# Design review: an antibody Fv against a Hymenobacter DUF4625 protein

The target was a DUF4625 domain-containing protein from Hymenobacter.

Target sequence (residues cited without a prefix): MKRRILLSMGLSGLLSVSCQKEEESKEVFLRVKNTSSYQFDSVYVATPGGTHHYGSLRAGQNSAYSAFTEAYSYAYVRVVVNGQRLVWQPIDYVDPTPLQSGNYTYEVNVTDLATSQLSISLAKP

Starting Fv (heavy chain H: and light chain L:, each numbered sequentially): VH: QVQLQQSGDDLVKPGASVKLSCKASGYTFTYYHIDWIKQRPGQGLEWIGRIDPARGKIYYNEIFKGKATLTVDISSSTAYIQLSSLSSEDSAVYFCARSNVITFIISYWGQGTSVTVSS VL: DIQMTQSPASLSASVGETVTITCRTSGDAGDFVAWYQQKQGKSPQLLVYNAEFLRDGVPSRFSGSGSVTQYTLKISSLQPEDFGNYYCQHHFSEVSTFGGGTKVEIK

Computed backbone of the complex, before any changes:
Amino acid sequence: MKRRILLSMGLSGLLSVSCQKEEESKEVFLRVKNTSSYQFDSVYVATPGGTHHYGSLRAGQNSAYSAFTEAYSYAYVRVVVNGQRLVWQPIDYVDPTPLQSGNYTYEVNVTDLATSQLSISLAKP
Amino acid sequence: QVQLQQSGDDLVKPGASVKLSCKASGYTFTYYHIDWIKQRPGQGLEWIGRIDPARGKIYYNEIFKGKATLTVDISSSTAYIQLSSLSSEDSAVYFCARSNVITFIISYWGQGTSVTVSS
Amino acid sequence: DIQMTQSPASLSASVGETVTITCRTSGDAGDFVAWYQQKQGKSPQLLVYNAEFLRDGVPSRFSGSGSVTQYTLKISSLQPEDFGNYYCQHHFSEVSTFGGGTKVEIK
């Protein structure tokens, strides 16, 4: 959960071994913002909590939100620009903290089209 | 530098249990999963399962449920696999490996521990 | 769970040749296919992730490609140090699976 909140008491609550509790659907709603100057002809996001095809996305535009059961400050992101696939994929370092339930935006930019480079950052609404 | 140091090889009798260890260093242990992989002599790689040290979540290959038990000790940055009711089919090299919590890419492997089950 | 069918099981090739190893998946793998090299007596090493991306330090004679249900690892200009076993893996799933492996022998 759970996360909510019962934790004034347990400063070491993160070390709780058998904490299992309320949950129910704790959904993270993700959308994509195209912060590049290019049109994304397709946008795909994958997290451990789901996948979603956002379709096309014009420069500067936000997509609709989609629900994921688990997500992080970044994700696997694939876009298509002028027939070229661009992928952002972490391999070594990852912020391991799952996002709390709520609405979030992945801001996706094309940092170098010639070398298929993307960047991603997380923004709160 | 990332290292996964596995426990020494074991010779065990049929029907016994064995517990293998994998000590991680060079990174924050709770930031990545630990995967376990079996390789019988002359055979391919068989994924056993994965454990998330931060949350205690465990993913098992169905065929290893009841055979393998994955645990961690966060304070010592060590992952364990326990293999129960050993038979000749369990004679293999067992690898631990570190995987990304988002993409599950395996980027670092331990050196492997050989388990031999003999009468 | 996505099953990985790897072929061939073994191959022999001369130094300088180009070889191709194929991994077919039982369903759409979403490009989440990795390739590993294992030299005899050693641990596997990651070569390619997400179907086409080389890990840093992997020679450019290795390349990955494919989509949906068919993925390939290509070794151009085969070198003596490329002898060993190669495995594909479906990653980015709660349950991971490996292909059966391909033994590459240098003629």

Nothing was measured in the laboratory, and all structures and effects on binding are a model's predictions.

## Trial 1: H:N100→Y

H:N100→Y, in CDR-H3, ranked about level with the starting design, which remained the reference, the best design so far. The asparagine had only grazed P90, I91, D92 and V94, whereas tyrosine lay against I91 and D92 and hydrogen-bonded to the I91 backbone. H:V101 and H:I102 also gained contacts, but H:Y32 lost its packing against D92 and H:I105 left I91, so gains and losses may have cancelled.

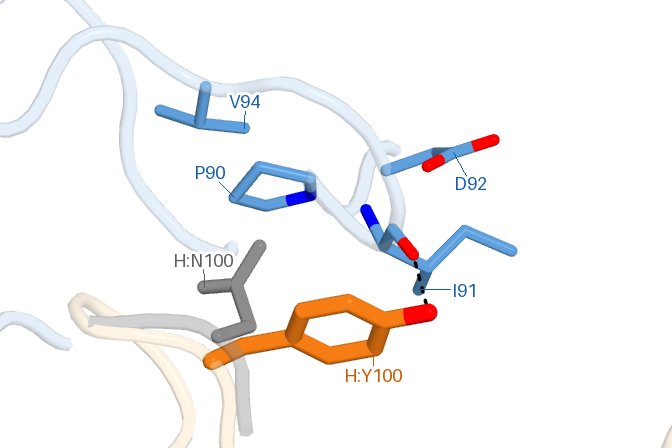
H:N100→Y beside P90, I91, D92 and V94, with the old side chain gray, the new one orange and target residues blue. Only one of the repeated predictions is pictured each time, with dashes for its possible hydrogen bonds; some don't hold up in repeat predictions, and the text doesn't count them.

## Trial 2: L:E52→D and L:F92→L

Together, L:E52→D in CDR-L2 and L:F92→L in CDR-L3 ranked higher and became the reference. The shorter acid preserved the salt bridge to R85. Leucine only brushed A46, where phenylalanine had rested on A46 and T47. These contacts did not explain the gain, and neither substitution was tried alone.

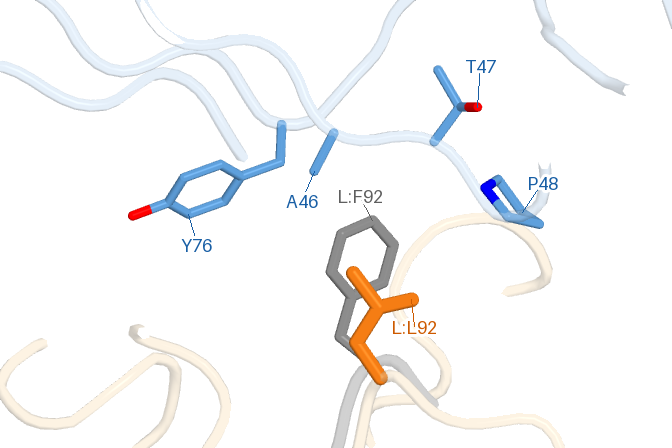
L:F92→L with target residues A46, T47, P48 and Y76.

## Trial 3: H:Y32→E and L:D31→E

With H:Y32→E in CDR-H1 and L:D31→E in CDR-L1, the design ranked far lower. H:E32 hydrogen-bonded to the Y93 backbone but put a negative charge beside D92, where the ring had rested. L:E31 retained the salt bridges to R78 and R85 but lost the aspartate's hydrogen bond and packing with Y76. Repulsion and the loss at Y76 may both have mattered in this background.

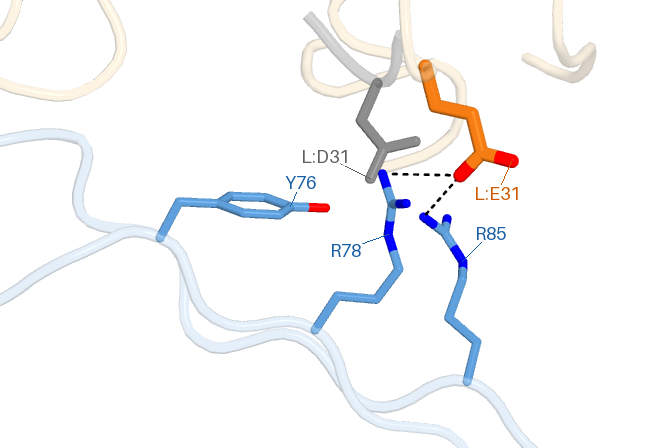
L:D31→E with target residues Y76, R78 and R85.

## Trial 4: H:F104→Y

The CDR-H3 substitution H:F104→Y ranked lower than the reference. Phenylalanine had sat against P48, which tyrosine scarcely reached, and H:R55 exchanged its hydrogen bond to Y72 for one to the P96 backbone. An added hydroxyl may have been awkward to accommodate beside the nonpolar proline ring.

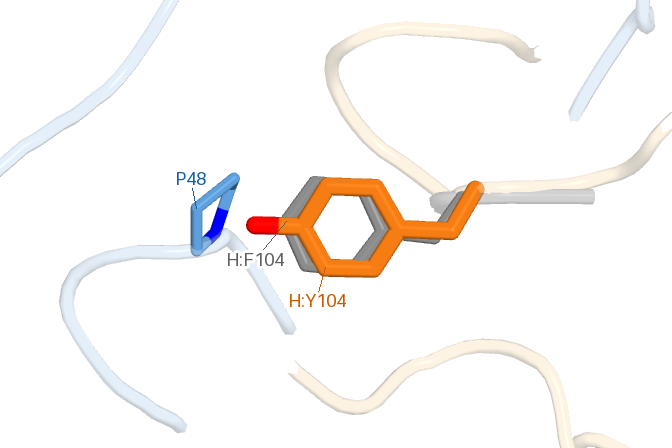
H:F104→Y beside the target's P48.

## Trial 5: H:F104→Y and L:D31→E

Combining H:F104→Y with L:D31→E also ranked lower. This time tyrosine stayed against P48, so losing that contact could not account for both results, although H:R55 again lost its bond to Y72. L:E31 kept the salt bridge to R78 but gave up R85 and Y76.

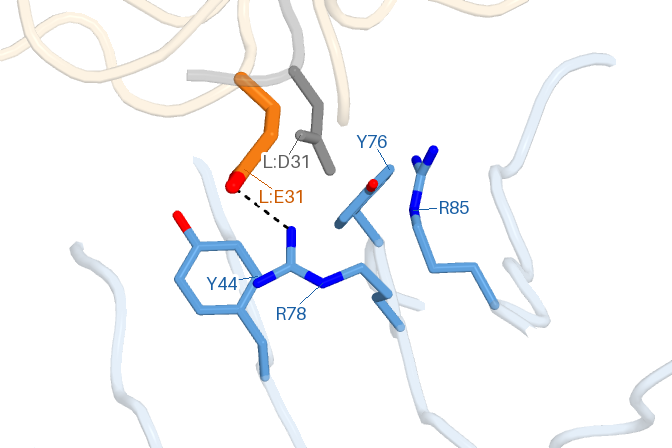
L:D31→E among target residues Y44, Y76, R78 and R85.

## Trial 6: H:R55→W and H:S107→K

The ranking hardly moved with H:R55→W in CDR-H2 and H:S107→K in CDR-H3, and neither was kept. Tryptophan gave up arginine's salt bridge to E70 and hydrogen bond to Y72, lying along T97 and P98 and bonding to the P96 backbone. Lysine reached I91 and formed a salt bridge with D92, both only skimmed by serine. The new interactions may have offset those lost.

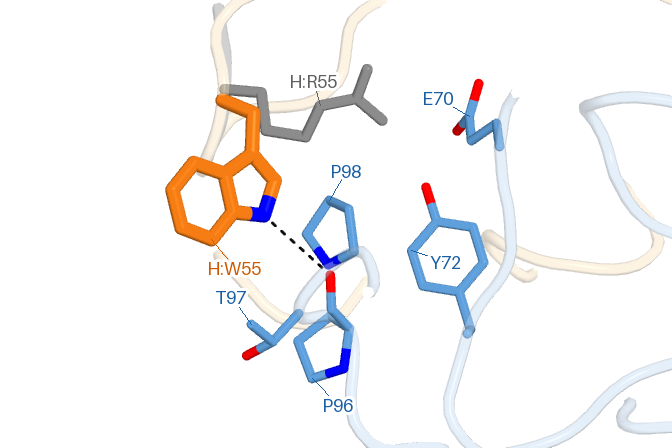
H:R55→W with target residues E70, Y72, P96, T97 and P98.

## Trial 7: H:Y32→E

On its own, H:Y32→E ranked lower. The ring's contact with D92 gave way to packing and a backbone hydrogen bond at Y93. H:N100 and H:T103 gained contacts with P90, while H:R55 switched its hydrogen bond from Y72 to the P96 backbone. The drop was smaller than in trial 3, suggesting that L:D31→E had added to the cost there.

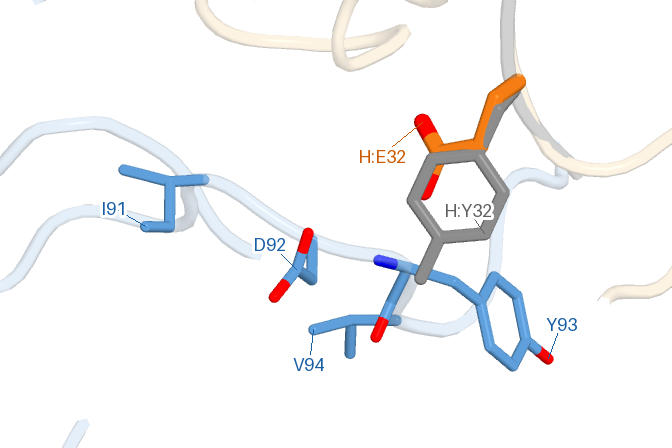
H:Y32→E beside target residues I91, D92, Y93 and V94.

## Trial 8: H:Y32→R and L:F32→V

Pairing H:Y32→R with L:F32→V, in CDR-L1, gave a design that ranked far lower. Arginine complemented D92 with a salt bridge and bonded to the Y93 backbone. Valine, however, touched only Y76, where phenylalanine had spanned Y44, A46 and Y76, and L:Y49 lost Q89. Reduced aromatic packing plausibly outweighed the new charge pair, though the substitutions were not separated.

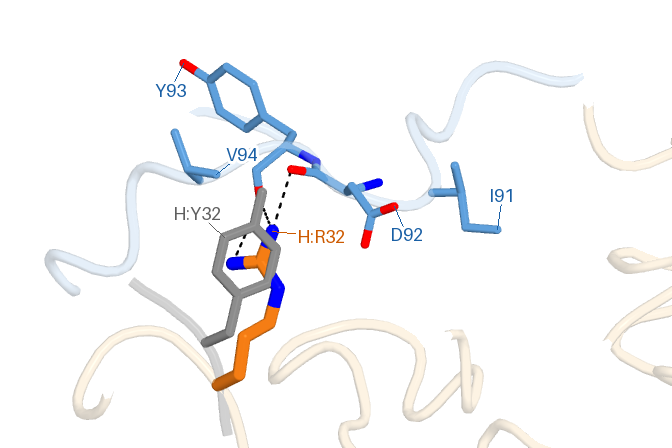
H:Y32→R beside target residues I91, D92, Y93 and V94.

## Trial 9: H:Y108→R and L:D52→F

A design carrying H:Y108→R in CDR-H3 and L:D52→F ranked lower. Arginine turned a marginal contact with D92 into a salt bridge, while phenylalanine replaced the salt bridge to R85 with simple packing. One reading is that R85 needed an acidic partner more than D92 needed another basic one.

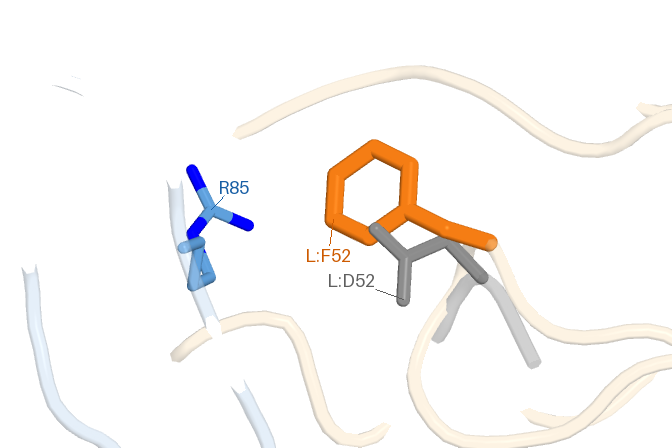
L:D52→F beside the target's R85.

## Trial 10: H:T103→K and L:F53→Y

H:T103→K in CDR-H3, made with L:F53→Y in CDR-L2, ranked lower. Threonine had lacked a consistent target contact, and lysine reached A46 and Q89. Meanwhile, L:Y53 largely lost the phenylalanine's contact with V87, and L:Y49 left Q89. Either an unpaired positive charge or looser light-chain packing could have been responsible.

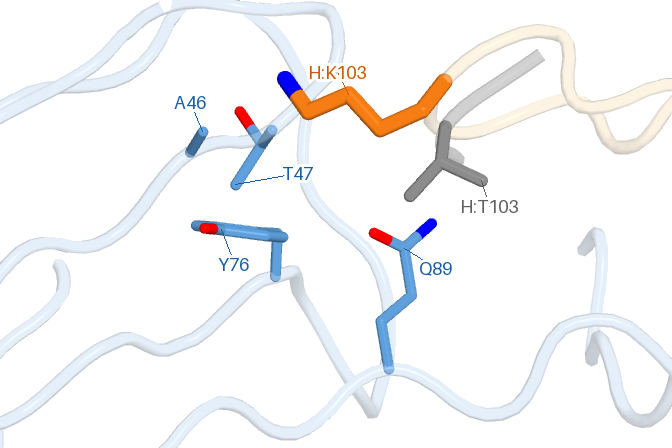
H:T103→K with target residues A46, T47, Y76 and Q89.

## Trial 11: H:T103→L

H:T103→L ranked higher and was carried forward into the reference. Leucine settled against Y76, where threonine had made no lasting contact, and nearby H:V101 gained packing with Y72. A longer, uncharged side chain probably suited this aromatic surface because it buried nonpolar area without the cost of stripping water from a charge.

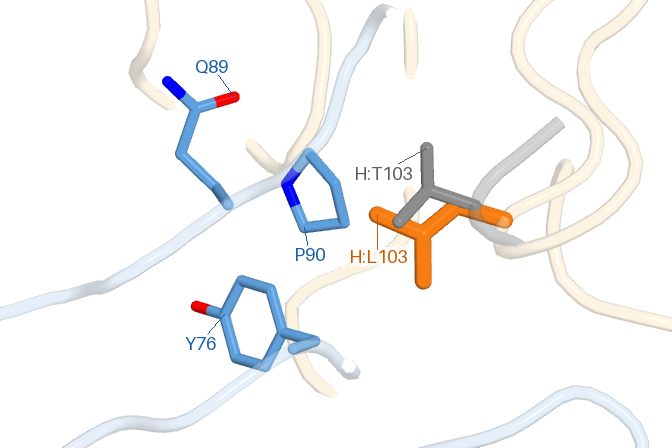
H:T103→L with target residues Y76, Q89 and P90.

## Trial 12: H:K57→R and H:F104→V

Against the new reference, H:K57→R in CDR-H2 with H:F104→V ranked lower. Arginine preserved lysine's salt bridge to E70, but valine lost the ring's contact with P48. H:I102 also left Y74, and L:Y49 left Q89. The smaller side chain at H:104 seemed the likelier cause, although it was not tested alone.

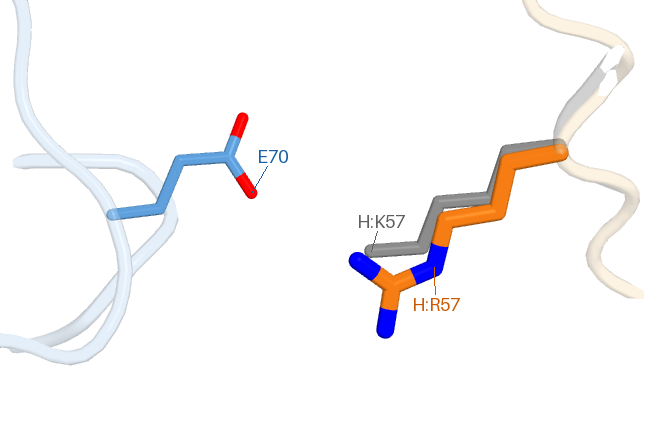
H:K57→R beside the target's E70.

## Trial 13: H:I102→F and H:L103→I

The adjacent CDR-H3 substitutions H:I102→F and H:L103→I ranked far lower. Phenylalanine retained Y72, Y74, P90 and Y93 and added P48, while H:I103 still met Y76. However, H:F104 lost P48 and H:K57 lost its salt bridge to E70. The larger ring may have displaced H:F104, or the altered branching at H:103 may have strained the loop.

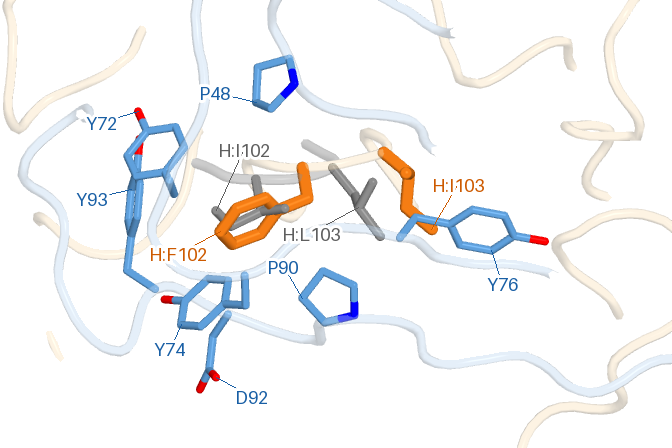
H:I102→F and H:L103→I among target residues P48, Y72, Y74, Y76, P90 and Y93.

## Trial 14: H:Y32→E and L:D31→E

Tried again, H:Y32→E with L:D31→E ranked higher and became the reference. H:E32 replaced tyrosine's hydrogen bond to D92 with a close approach of like charges. L:E31 kept R78 and lost R85, but gained packing and a hydrogen bond with Y76, which L:N50 no longer touched.

The design differed from that of trial 3 only by H:T103→L. That leucine also met Y76 and may have altered how the glutamate fitted there. The contacts did not explain why an acid beside D92 was tolerated.

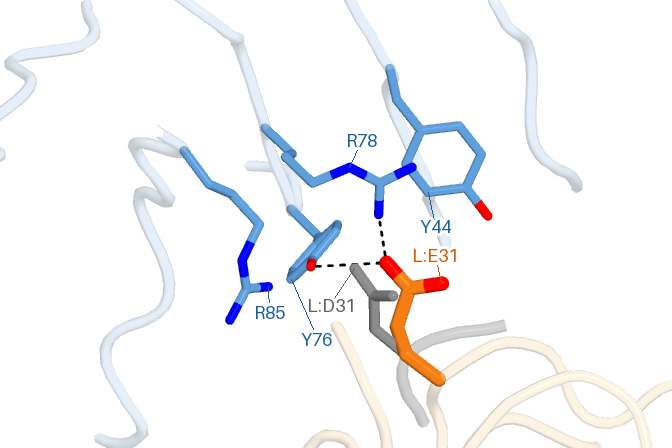
L:D31→E with target residues Y44, Y76, R78 and R85.

## Trial 15: H:R98→Y

With H:R98→Y in CDR-H3, the design ranked far lower. Arginine's salt bridge to D92 disappeared, and tyrosine found no stable partner. Along the loop, H:N100 lost Y93, H:I102 lost A75 and H:I105 lost I91, despite some gains elsewhere. The arginine probably anchored the loop and may also have tempered repulsion between H:E32 and D92.

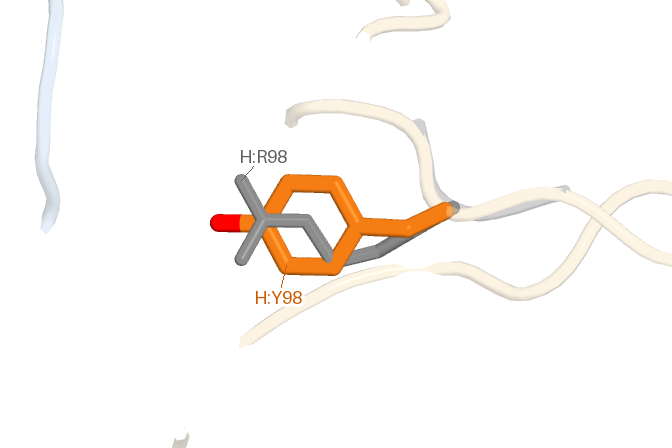
H:R98→Y with the old binder laid onto the new pose and no target residue close enough to draw.

## Trial 16: H:I102→L and H:S107→N

H:I102→L together with H:S107→N likewise ranked far lower. Leucine kept Y74 and A75 and reached P90, but lost isoleucine's contacts with Y72 and Y93, and H:N100 also left Y93. H:N107 added a hydrogen bond to D92, and H:E32 no longer sat close to that acid. Since those last changes looked favorable, lost packing against the tyrosines was the more plausible cause.

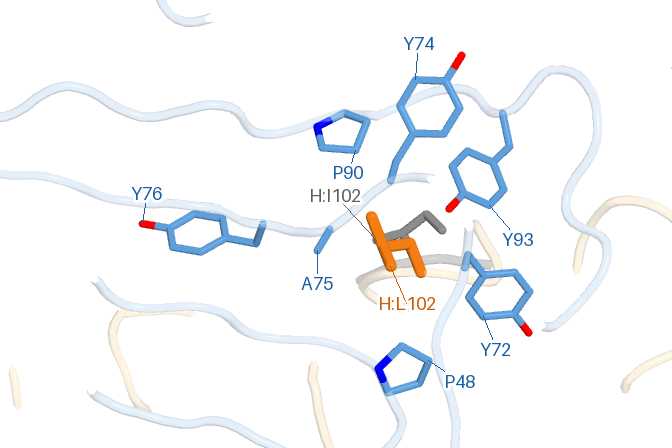
H:I102→L among target residues Y72, Y74, A75, P90 and Y93.

## Trial 17: H:Y31→H

The single CDR-H1 substitution H:Y31→H ranked far lower. Tyrosine had extended along V94, D95 and P96, while histidine reached only P96. H:R55 lost its bond to Y72, and CDR-H3 lost contacts at A75 and Y93. The smaller, more polar ring apparently supported this target loop less well, and new contacts at P90 and Y76 did not compensate.

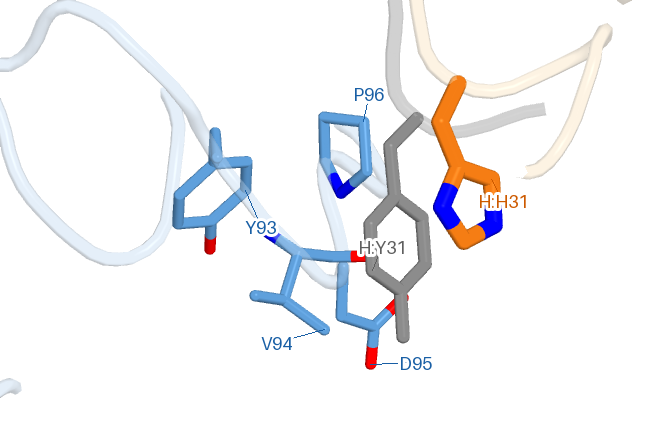
H:Y31→H beside target residues Y93, V94, D95 and P96.

## The resulting design: H:Y32→E, H:T103→L, L:D31→E, L:E52→D and L:F92→L

The best design came from trial 14 and included the substitutions of trials 2 and 11. It ranked far higher than the start, and its interface was predicted with confidence.

Final sequence: VH: QVQLQQSGDDLVKPGASVKLSCKASGYTFTYEHIDWIKQRPGQGLEWIGRIDPARGKIYYNEIFKGKATLTVDISSSTAYIQLSSLSSEDSAVYFCARSNVILFIISYWGQGTSVTVSS VL: DIQMTQSPASLSASVGETVTITCRTSGDAGEFVAWYQQKQGKSPQLLVYNADFLRDGVPSRFSGSGSVTQYTLKISSLQPEDFGNYYCQHHLSEVSTFGGGTKVEIK

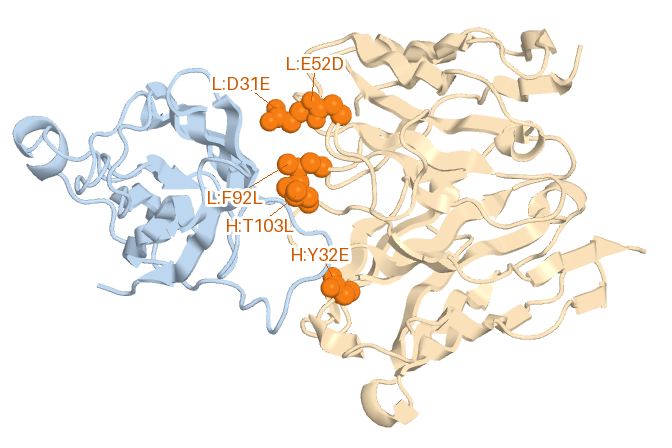
The whole final complex, with the target pale blue, the binder pale orange and side chains that differ from the start as orange spheres.

## What the predictions favored for this target

The predictions favored a hydrophobic CDR-H3 shaped to the target's tyrosines: isoleucine at H:102 against Y72, Y74 and Y93, leucine at H:103 against Y76, and phenylalanine at H:104 against P48. Along the target loop from D92 to P96, they favored arginine at H:98 for the salt bridge and tyrosine at H:31 for broad packing. Single substitutions supported these preferences, except at H:102, where the evidence came from pairs.

Around this core, the best design matched charges, with H:R55 facing E70, L:E31 facing R78 and L:D52 facing R85. It also kept an aromatic ring at L:32 against A46 and Y76.

The rankings argued against shrinking the rings at H:31, H:104 or L:32, adding a hydroxyl at H:104, reshaping H:I102, placing a charge at H:103, or removing the charge at H:98 or L:52, though several of these were tried only in combination. Extra contacts with D92 never came with a higher rank. The glutamates at H:32 and L:31 were favored only as a pair alongside H:L103, so their predicted benefit should not be assumed in another background.